Researcher: The target is a SpoIIAA-like protein from Pontibacter: MDKQELRKSNGDVFFEAERATDNSFICVNWIGVQSLESIVMGGNLLLAMLRKQSCQTIVNNNHELVGPWEVGINFMAYKWAPEAKVLGVKFFAHILSYGIYGRSSFEAFAPLVKSFFEVASFEDESAAKTWAKVKAAPRKLNS

The starting nanobody, numbered sequentially along the chain, is: QVQLQESGGGLVQPGGSLRLSCAASGTDFSDNGMGWYRQAPGKERELVASISSDGDTAYAESVEGRFTISRDNVKNTLYLQMNSLKPEDTAMYYCRDFYYGSWGQGTQVTVSS

Predicted structure:
Amino acid sequence: MDKQELRKSNGDVFFEAERATDNSFICVNWIGVQSLESIVMGGNLLLAMLRKQSCQTIVNNNHELVGPWEVGINFMAYKWAPEAKVLGVKFFAHILSYGIYGRSSFEAFAPLVKSFFEVASFEDESAAKTWAKVKAAPRKLNS
Amino acid sequence: QVQLQESGGGLVQPGGSLRLSCAASGTDFSDNGMGWYRQAPGKERELVASISSDGDTAYAESVEGRFTISRDNVKNTLYLQMNSLKPEDTAMYYCRDFYYGSWGQGTQVTVSS
Repeated sequence: MDKQELRKSNGDVFFEAERATDNSFICVNWIGVQSLESIVMGGNLLLAMLRKQSCQTIVNNNHELVGPWEVGINFMAYKWAPEAKVLGVKFFAHILSYGIYGRSSFEAFAPLVKSFFEVASFEDESAAKTWAKVKAAPRKLNS
Repeated sequence: QVQLQESGGGLVQPGGSLRLSCAASGTDFSDNGMGWYRQAPGKERELVASISSDGDTAYAESVEGRFTISRDNVKNTLYLQMNSLKPEDTAMYYCRDFYYGSWGQGTQVTVSS
């Protein structure tokens, strides 16, 4: 489906979101250093995409994210996640950034959202997308 | 730290069955999603089956109807019942804790006549 992106004033992309063709997931990429404002903008764009067409699974890719993102955790956990759950999100695949902050930021975030989604962590995008596809089409026990 | 120990692999004829086990320690097992992956020679590791903390299961299309994932939250053990095995199921099978991202060492399953 459609690819969406957000840019800083200097033209650098800081957030990308793309819906899989079969709607099995929406993959988002956070690029570079993030501020509270940039996280709020990306999170709200993702909610807008979910309002247009629901999707049960988010693949959140932090490979290109630089530095800590803990400044945005309260927004993502207490504003974004409850709304995403209402919009039908059930599964959240998190792809850790390469730096030392990736796991620590994830460990601060994940416990806060486990009540809304099944959360999984991955080191690579291929593993996360494969997990997302398997979750999107359960045959028997979906509840 | 999370430790995962697979067992139950072996050599089996086509049409046969095996039950894999994965003992978990150092994790909040009942709180986390778990899964089985497999890796055949020359191929990438693929997700075979997953089970959520609430017991919801999902399967790769290639194993749907033949494999059953289950968990015992008292024994902190994950299972994969594999029935109607085919030569293409031959692979190293790995247990994974999805929350921590931890892997077991793998157990070999070989299906040959």

Modeller: All structures and binding effects here are computed; none is a laboratory measurement.

Researcher: What does F98W+Y99R do in the nanobody's CDR3?

Modeller: It is predicted to destabilize the complex severely. In the parent, F98 rests against target A120, F122 and W131, and Y99 against target A110 and K114. The variant has no reliable placement. Tryptophan may be too bulky, or arginine unwelcome beside a lysine.

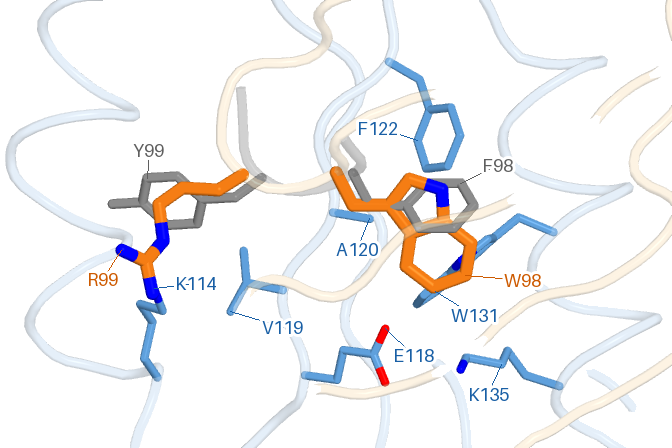
F98W+Y99R, overlaid on the parent's pose near target K114, F122 and W131, with old side chains gray, new ones orange and target residues blue. In every panel, a dashed line is a polar contact in that particular model; the text follows the consensus of the predictions, so the two can differ.

Researcher: And S50Q+R96Q+F98L, spanning CDR2 and CDR3?

Modeller: The modelled interface deteriorates sharply. The parent's S50 hydrogen-bonds to target K135, while R96 bonds to the backbone of target S121 and lies against F122. These and the aromatic ring at 98 change together, and the resulting pose is too uncertain to single out a cause.

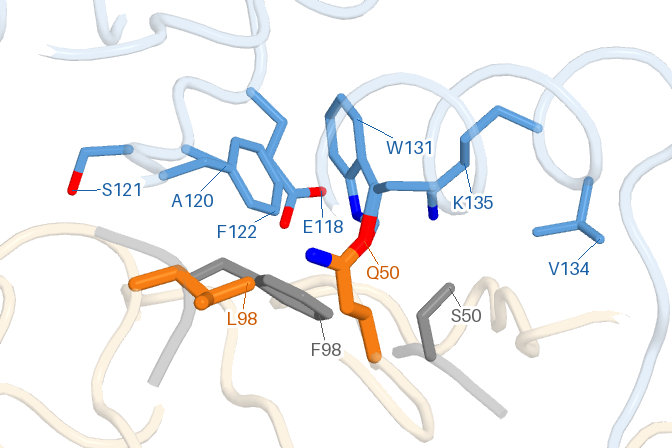
F98L and S50Q, with target F122, W131 and K135.

Researcher: What about D56E+F98L+Y99I?

Modeller: That is expected to hurt, and no trustworthy pose emerges. D56, in CDR2, only grazes target N142, so I would suspect the CDR3 edits, which replace well-packed rings with smaller, branched side chains.

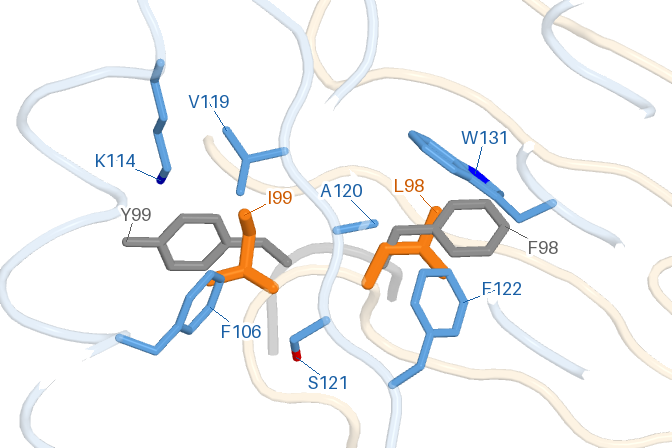
Y99I and F98L, with target K114, F122 and W131.

Researcher: How does Y99F+Y100F fare?

Modeller: The modelled interface improves, and this becomes the parent. Y99 lay against target A110 and K114; F99 covers F106, E107, A110 and P111, keeping its backbone bond to S121. Both edited residues gain backbone hydrogen bonds to target R103, and the nanobody's framework Y37 reaches target A127. Shedding a hydroxyl may suit that largely nonpolar patch, though neither edit is tried alone.

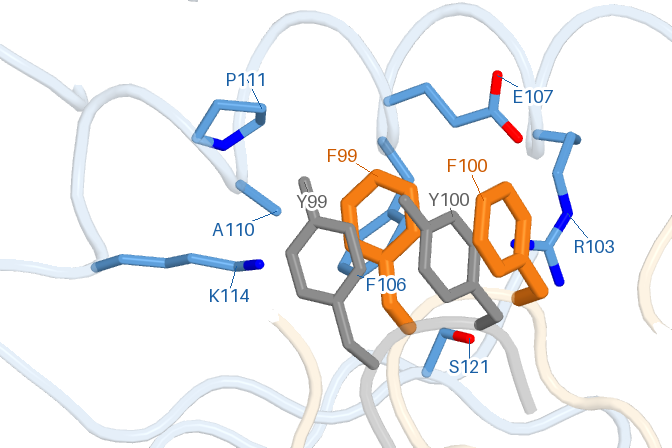
Y99F+Y100F, with target R103, F106, A110 and P111.

Researcher: What happens with A58W+Y59V+F99S?

Modeller: A large destabilization is predicted, with no dependable pose. Serine is probably too small and polar to replace F99 against target F106 and A110. CDR2 residues A58 and Y59 only brush target V134, but tryptophan could crowd that spot.

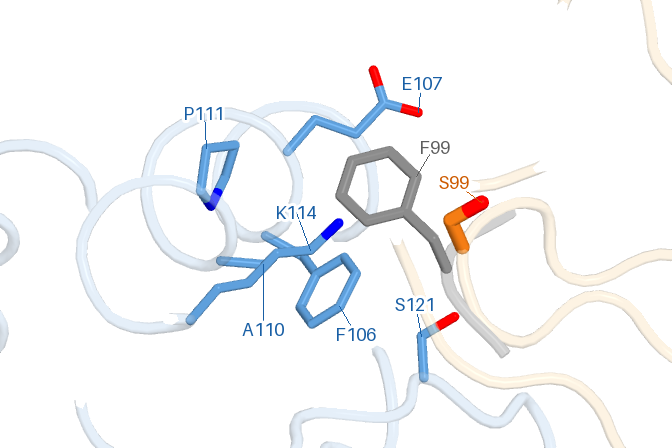
F99S, overlaid on the parent's pose beside target F106, A110 and P111.

Researcher: And D31E+F99M+G101E, in CDR1 and CDR3?

Modeller: This is expected to hurt badly. The parent's D31 is at the fringe of target K114, and G101 at the fringe of R103, S121 and E123. With the variant's placement unresolved, I can only suggest causes: a new acid near target E123, lost glycine flexibility, or the missing F99 ring.

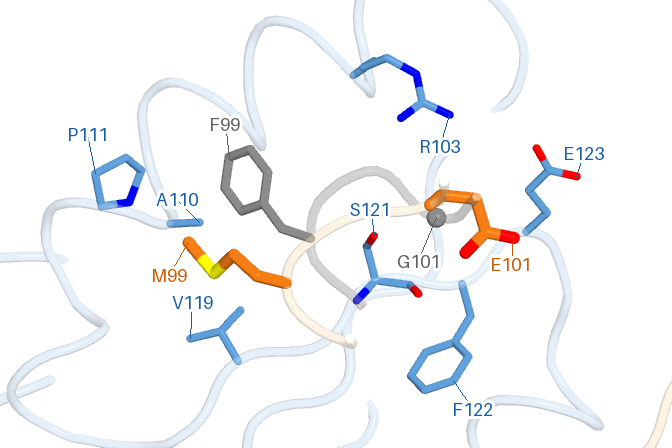
F99M and G101E, with target R103, A110 and E123.

Researcher: What comes of Y59R+R96S+F99Y?

Modeller: The modelled interface deteriorates greatly, leaving no credible pose. Tyrosine at 99 was compatible with the starting complex, which points toward the other edits. In this parent R96 forms a salt bridge with target E123 besides contacting S121 and F122, and serine has neither its reach nor its charge.

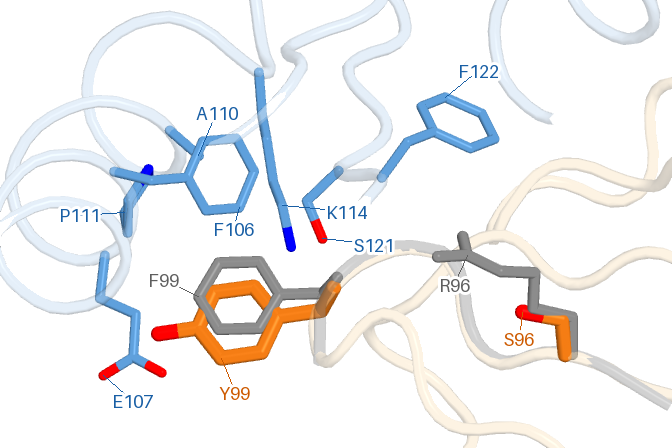
F99Y and R96S, overlaid on the parent's pose near target A110, S121 and F122.

Researcher: How about S50R+S52T in CDR2?

Modeller: The pair is predicted to destabilize the complex. R50 gives up serine's hydrogen bond to target K135 and lies against W131 and V134. The pose shifts: the nanobody's T52, G33 and S53 engage target E118, while its Y37 and E44 lose target A127 and S126. A long, positive side chain beside K135 may force that unfavorable trade.

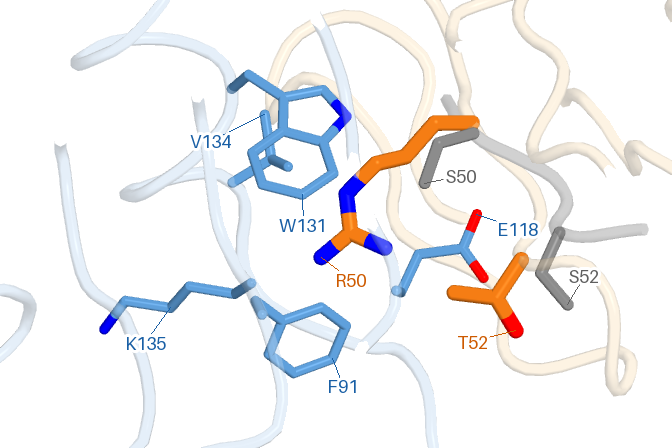
S50R+S52T, with target E118, W131, V134 and K135.

Researcher: And F98W+F99I?

Modeller: It is expected to hurt considerably, and the nanobody cannot be placed with confidence. F98 sits against target A120, F122 and W131 while its backbone pairs with S121, so a larger ring might disturb both packing and pairing. Isoleucine might also cover the helix around target A110 less well than F99.

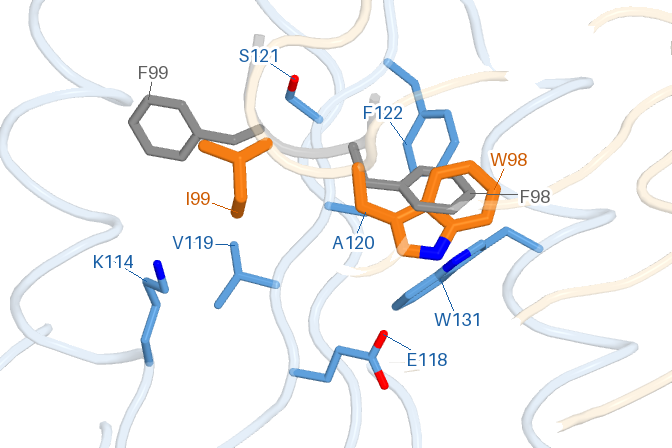
F98W+F99I, with target K114, A120, F122 and W131.

Researcher: What does D31E+N32D+S50T do?

Modeller: The modelled interface deteriorates. E31 stays as peripheral as D31, while D32, previously without a stable contact, forms a salt bridge with target K114. T50 touches target K135 but lacks serine's hydrogen bond, and the Y37 and E44 contacts disappear. The gains, including A58 against target V134, apparently do not compensate.

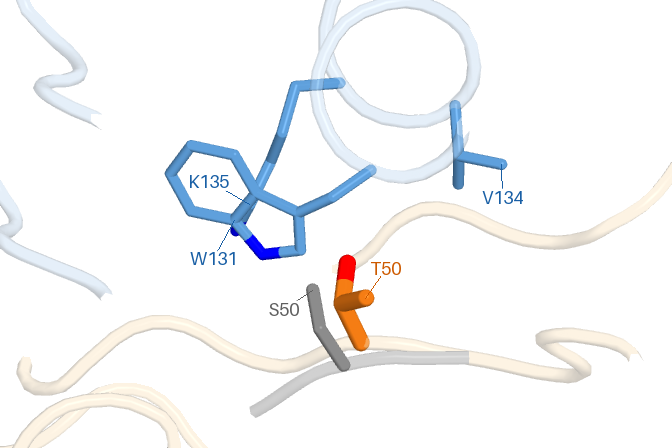
S50T, with target W131, V134 and K135.

Researcher: What about D31T+F98M?

Modeller: These edits are predicted to stabilize the complex, and both carry forward. T31 hydrogen-bonds to target K114, which D31 merely skimmed. M98 keeps phenylalanine's packing on target A120, F122 and W131 and the backbone pairing with S121, perhaps because an unbranched chain adapts easily. S50 now bonds to target W131, and A58 settles on V134 and K135. The Y37 and E44 contacts vanish here too, so they seem dispensable.

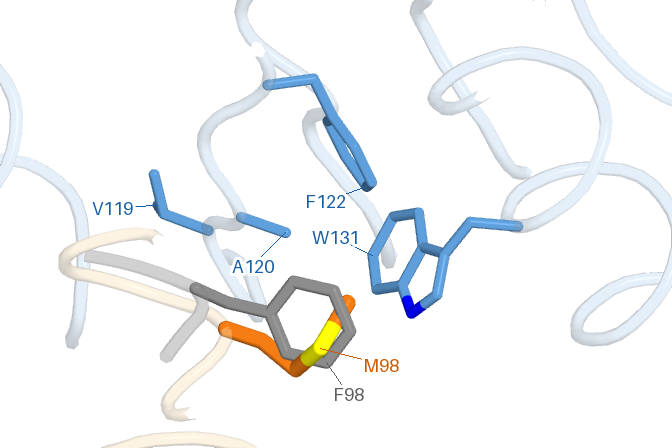
F98M, with target A120, F122 and W131.

Researcher: How does T31Y+G33N+Y59W turn out?

Modeller: The modelled interface deteriorates steeply, without a reliable pose. Every edit adds bulk: at T31, which bonds to target K114, at G33 near target E118, and at Y59 near target V134. Crowding is plausible, but I cannot say where.

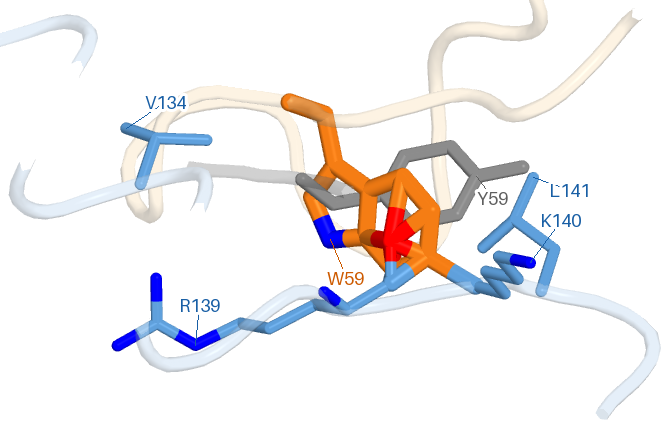
Y59W, with target V134, R139 and L141.

Researcher: And N32D+Y59I?

Modeller: The predicted destabilization is large. The hydrogen bond from N32 to target K114 becomes a salt bridge, and I59 remains as marginal to target V134 as tyrosine was. These contacts do not explain the loss.

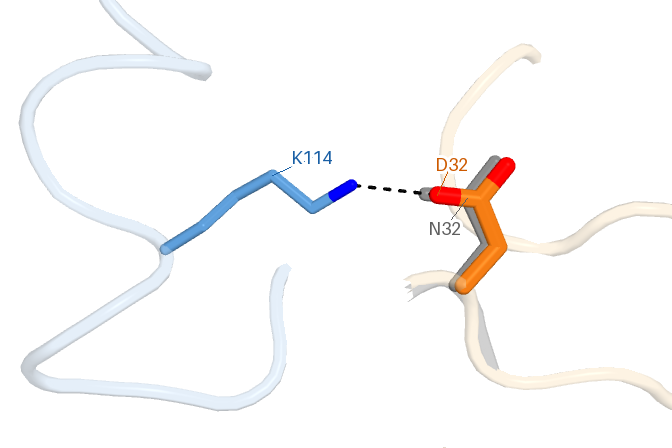
N32D, with target K114.

Researcher: What happens with T31K+A58G+F99N?

Modeller: I expect it to hurt a great deal, and its pose is unresolved. Lysine puts a like charge where T31 bonded to target K114. Glycine removes the methyl resting on target V134 and K135. Asparagine is polar where F99 covered target A110, P111, K114 and V119. Any of these could contribute.

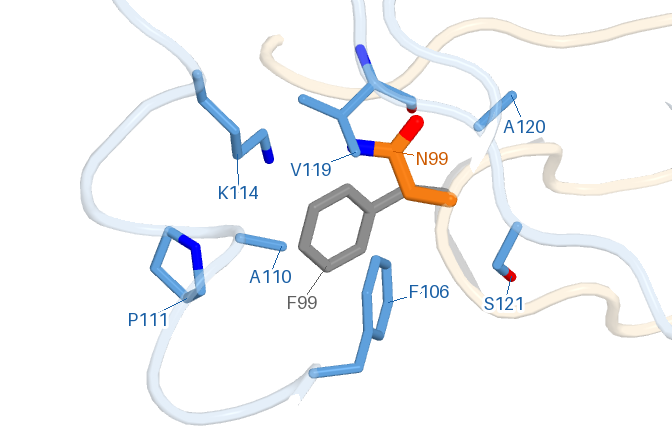
F99N, overlaid on the parent's pose near target A110, K114 and V119.

Researcher: How about N32S+S52A?

Modeller: The modelled interface deteriorates markedly. S32 loses asparagine's hydrogen bond to target K114, probably because it is shorter, while position 52 stays barely in touch with target E118. The nanobody's T31 also loses K114, S50 loses W131 and A58 loses V134. The Y37 and E44 contacts return without making up for it.

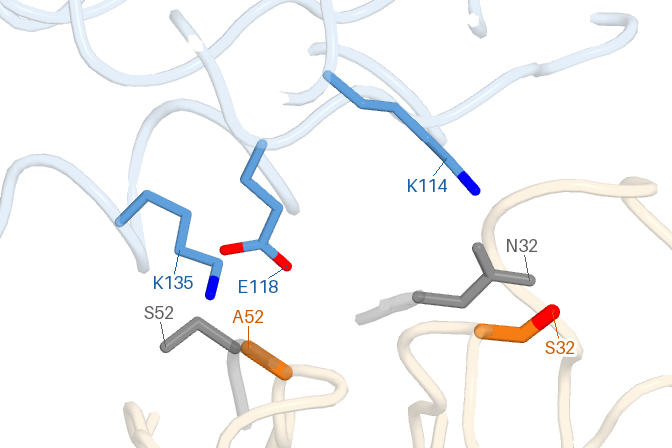
N32S+S52A, with target K114, E118 and K135.

Researcher: And G33S+F99L+F100T?

Modeller: This is expected to help, making it the new parent. Where G33 hardly met target E118, S33 packs against it and offers a hydrogen bond. L99 retains target A110, K114 and V119 and the backbone bond to S121, though not P111, so a ring seems unnecessary there. Position 100 stays peripheral. The nanobody's D28 gains a salt bridge with target K114, and S52 closes on E118. The credit cannot be divided among the edits.

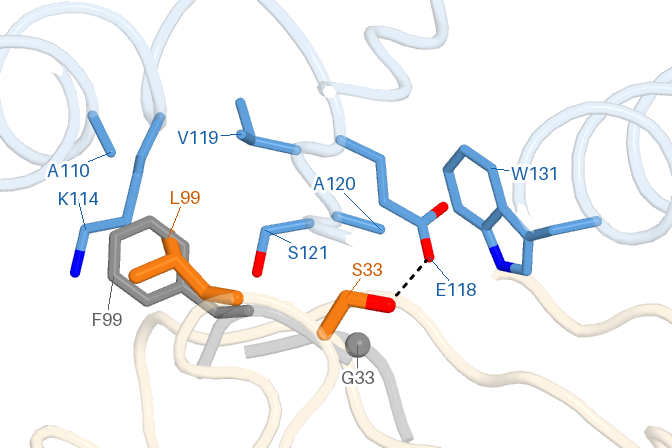
F99L and G33S, with target A110, K114, E118 and V119.

Researcher: Which design is best overall?

Modeller: That last variant, which differs from the start by D31T+G33S+F98M+Y99L+Y100T. Its interface is modelled with confidence and predicted to be far better than the original.

Its sequence is: QVQLQESGGGLVQPGGSLRLSCAASGTDFSTNSMGWYRQAPGKERELVASISSDGDTAYAESVEGRFTISRDNVKNTLYLQMNSLKPEDTAMYYCRDMLTGSWGQGTQVTVSS

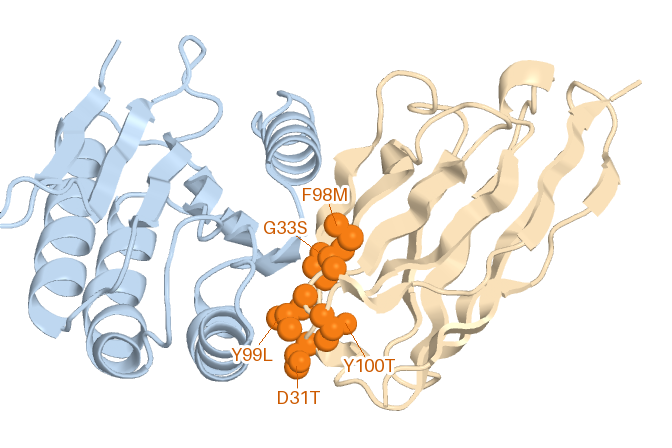
The final complex, with the target pale blue, the nanobody pale orange and side chains differing from the start as orange spheres.

Researcher: What does this target want from a binder?

Modeller: The predictions favor a CDR3 that hydrogen-bonds along the target strand at S121, with hydrophobic side chains on either side: methionine or phenylalanine at 98 against target A120, F122 and W131, and leucine or phenylalanine at 99 against A110, K114 and V119. They also favor keeping R96 by target S121 and F122.

In CDR1, they favor compact polar groups: D28, T31 and N32 around target K114, and S33 at target E118. The nanobody's L47, S50 and A58 meet the target helix bearing W131, V134 and K135, with small residues preferred at 50 and 58.

Variants with tryptophan or leucine at 98, or arginine, serine, asparagine, isoleucine or methionine at 99, are all predicted to fare worse. So are those replacing S50, R96 or Y59, and those with aspartate at 32, despite its salt bridge. Each of those edits comes with others, so treat them as cautions rather than established causes.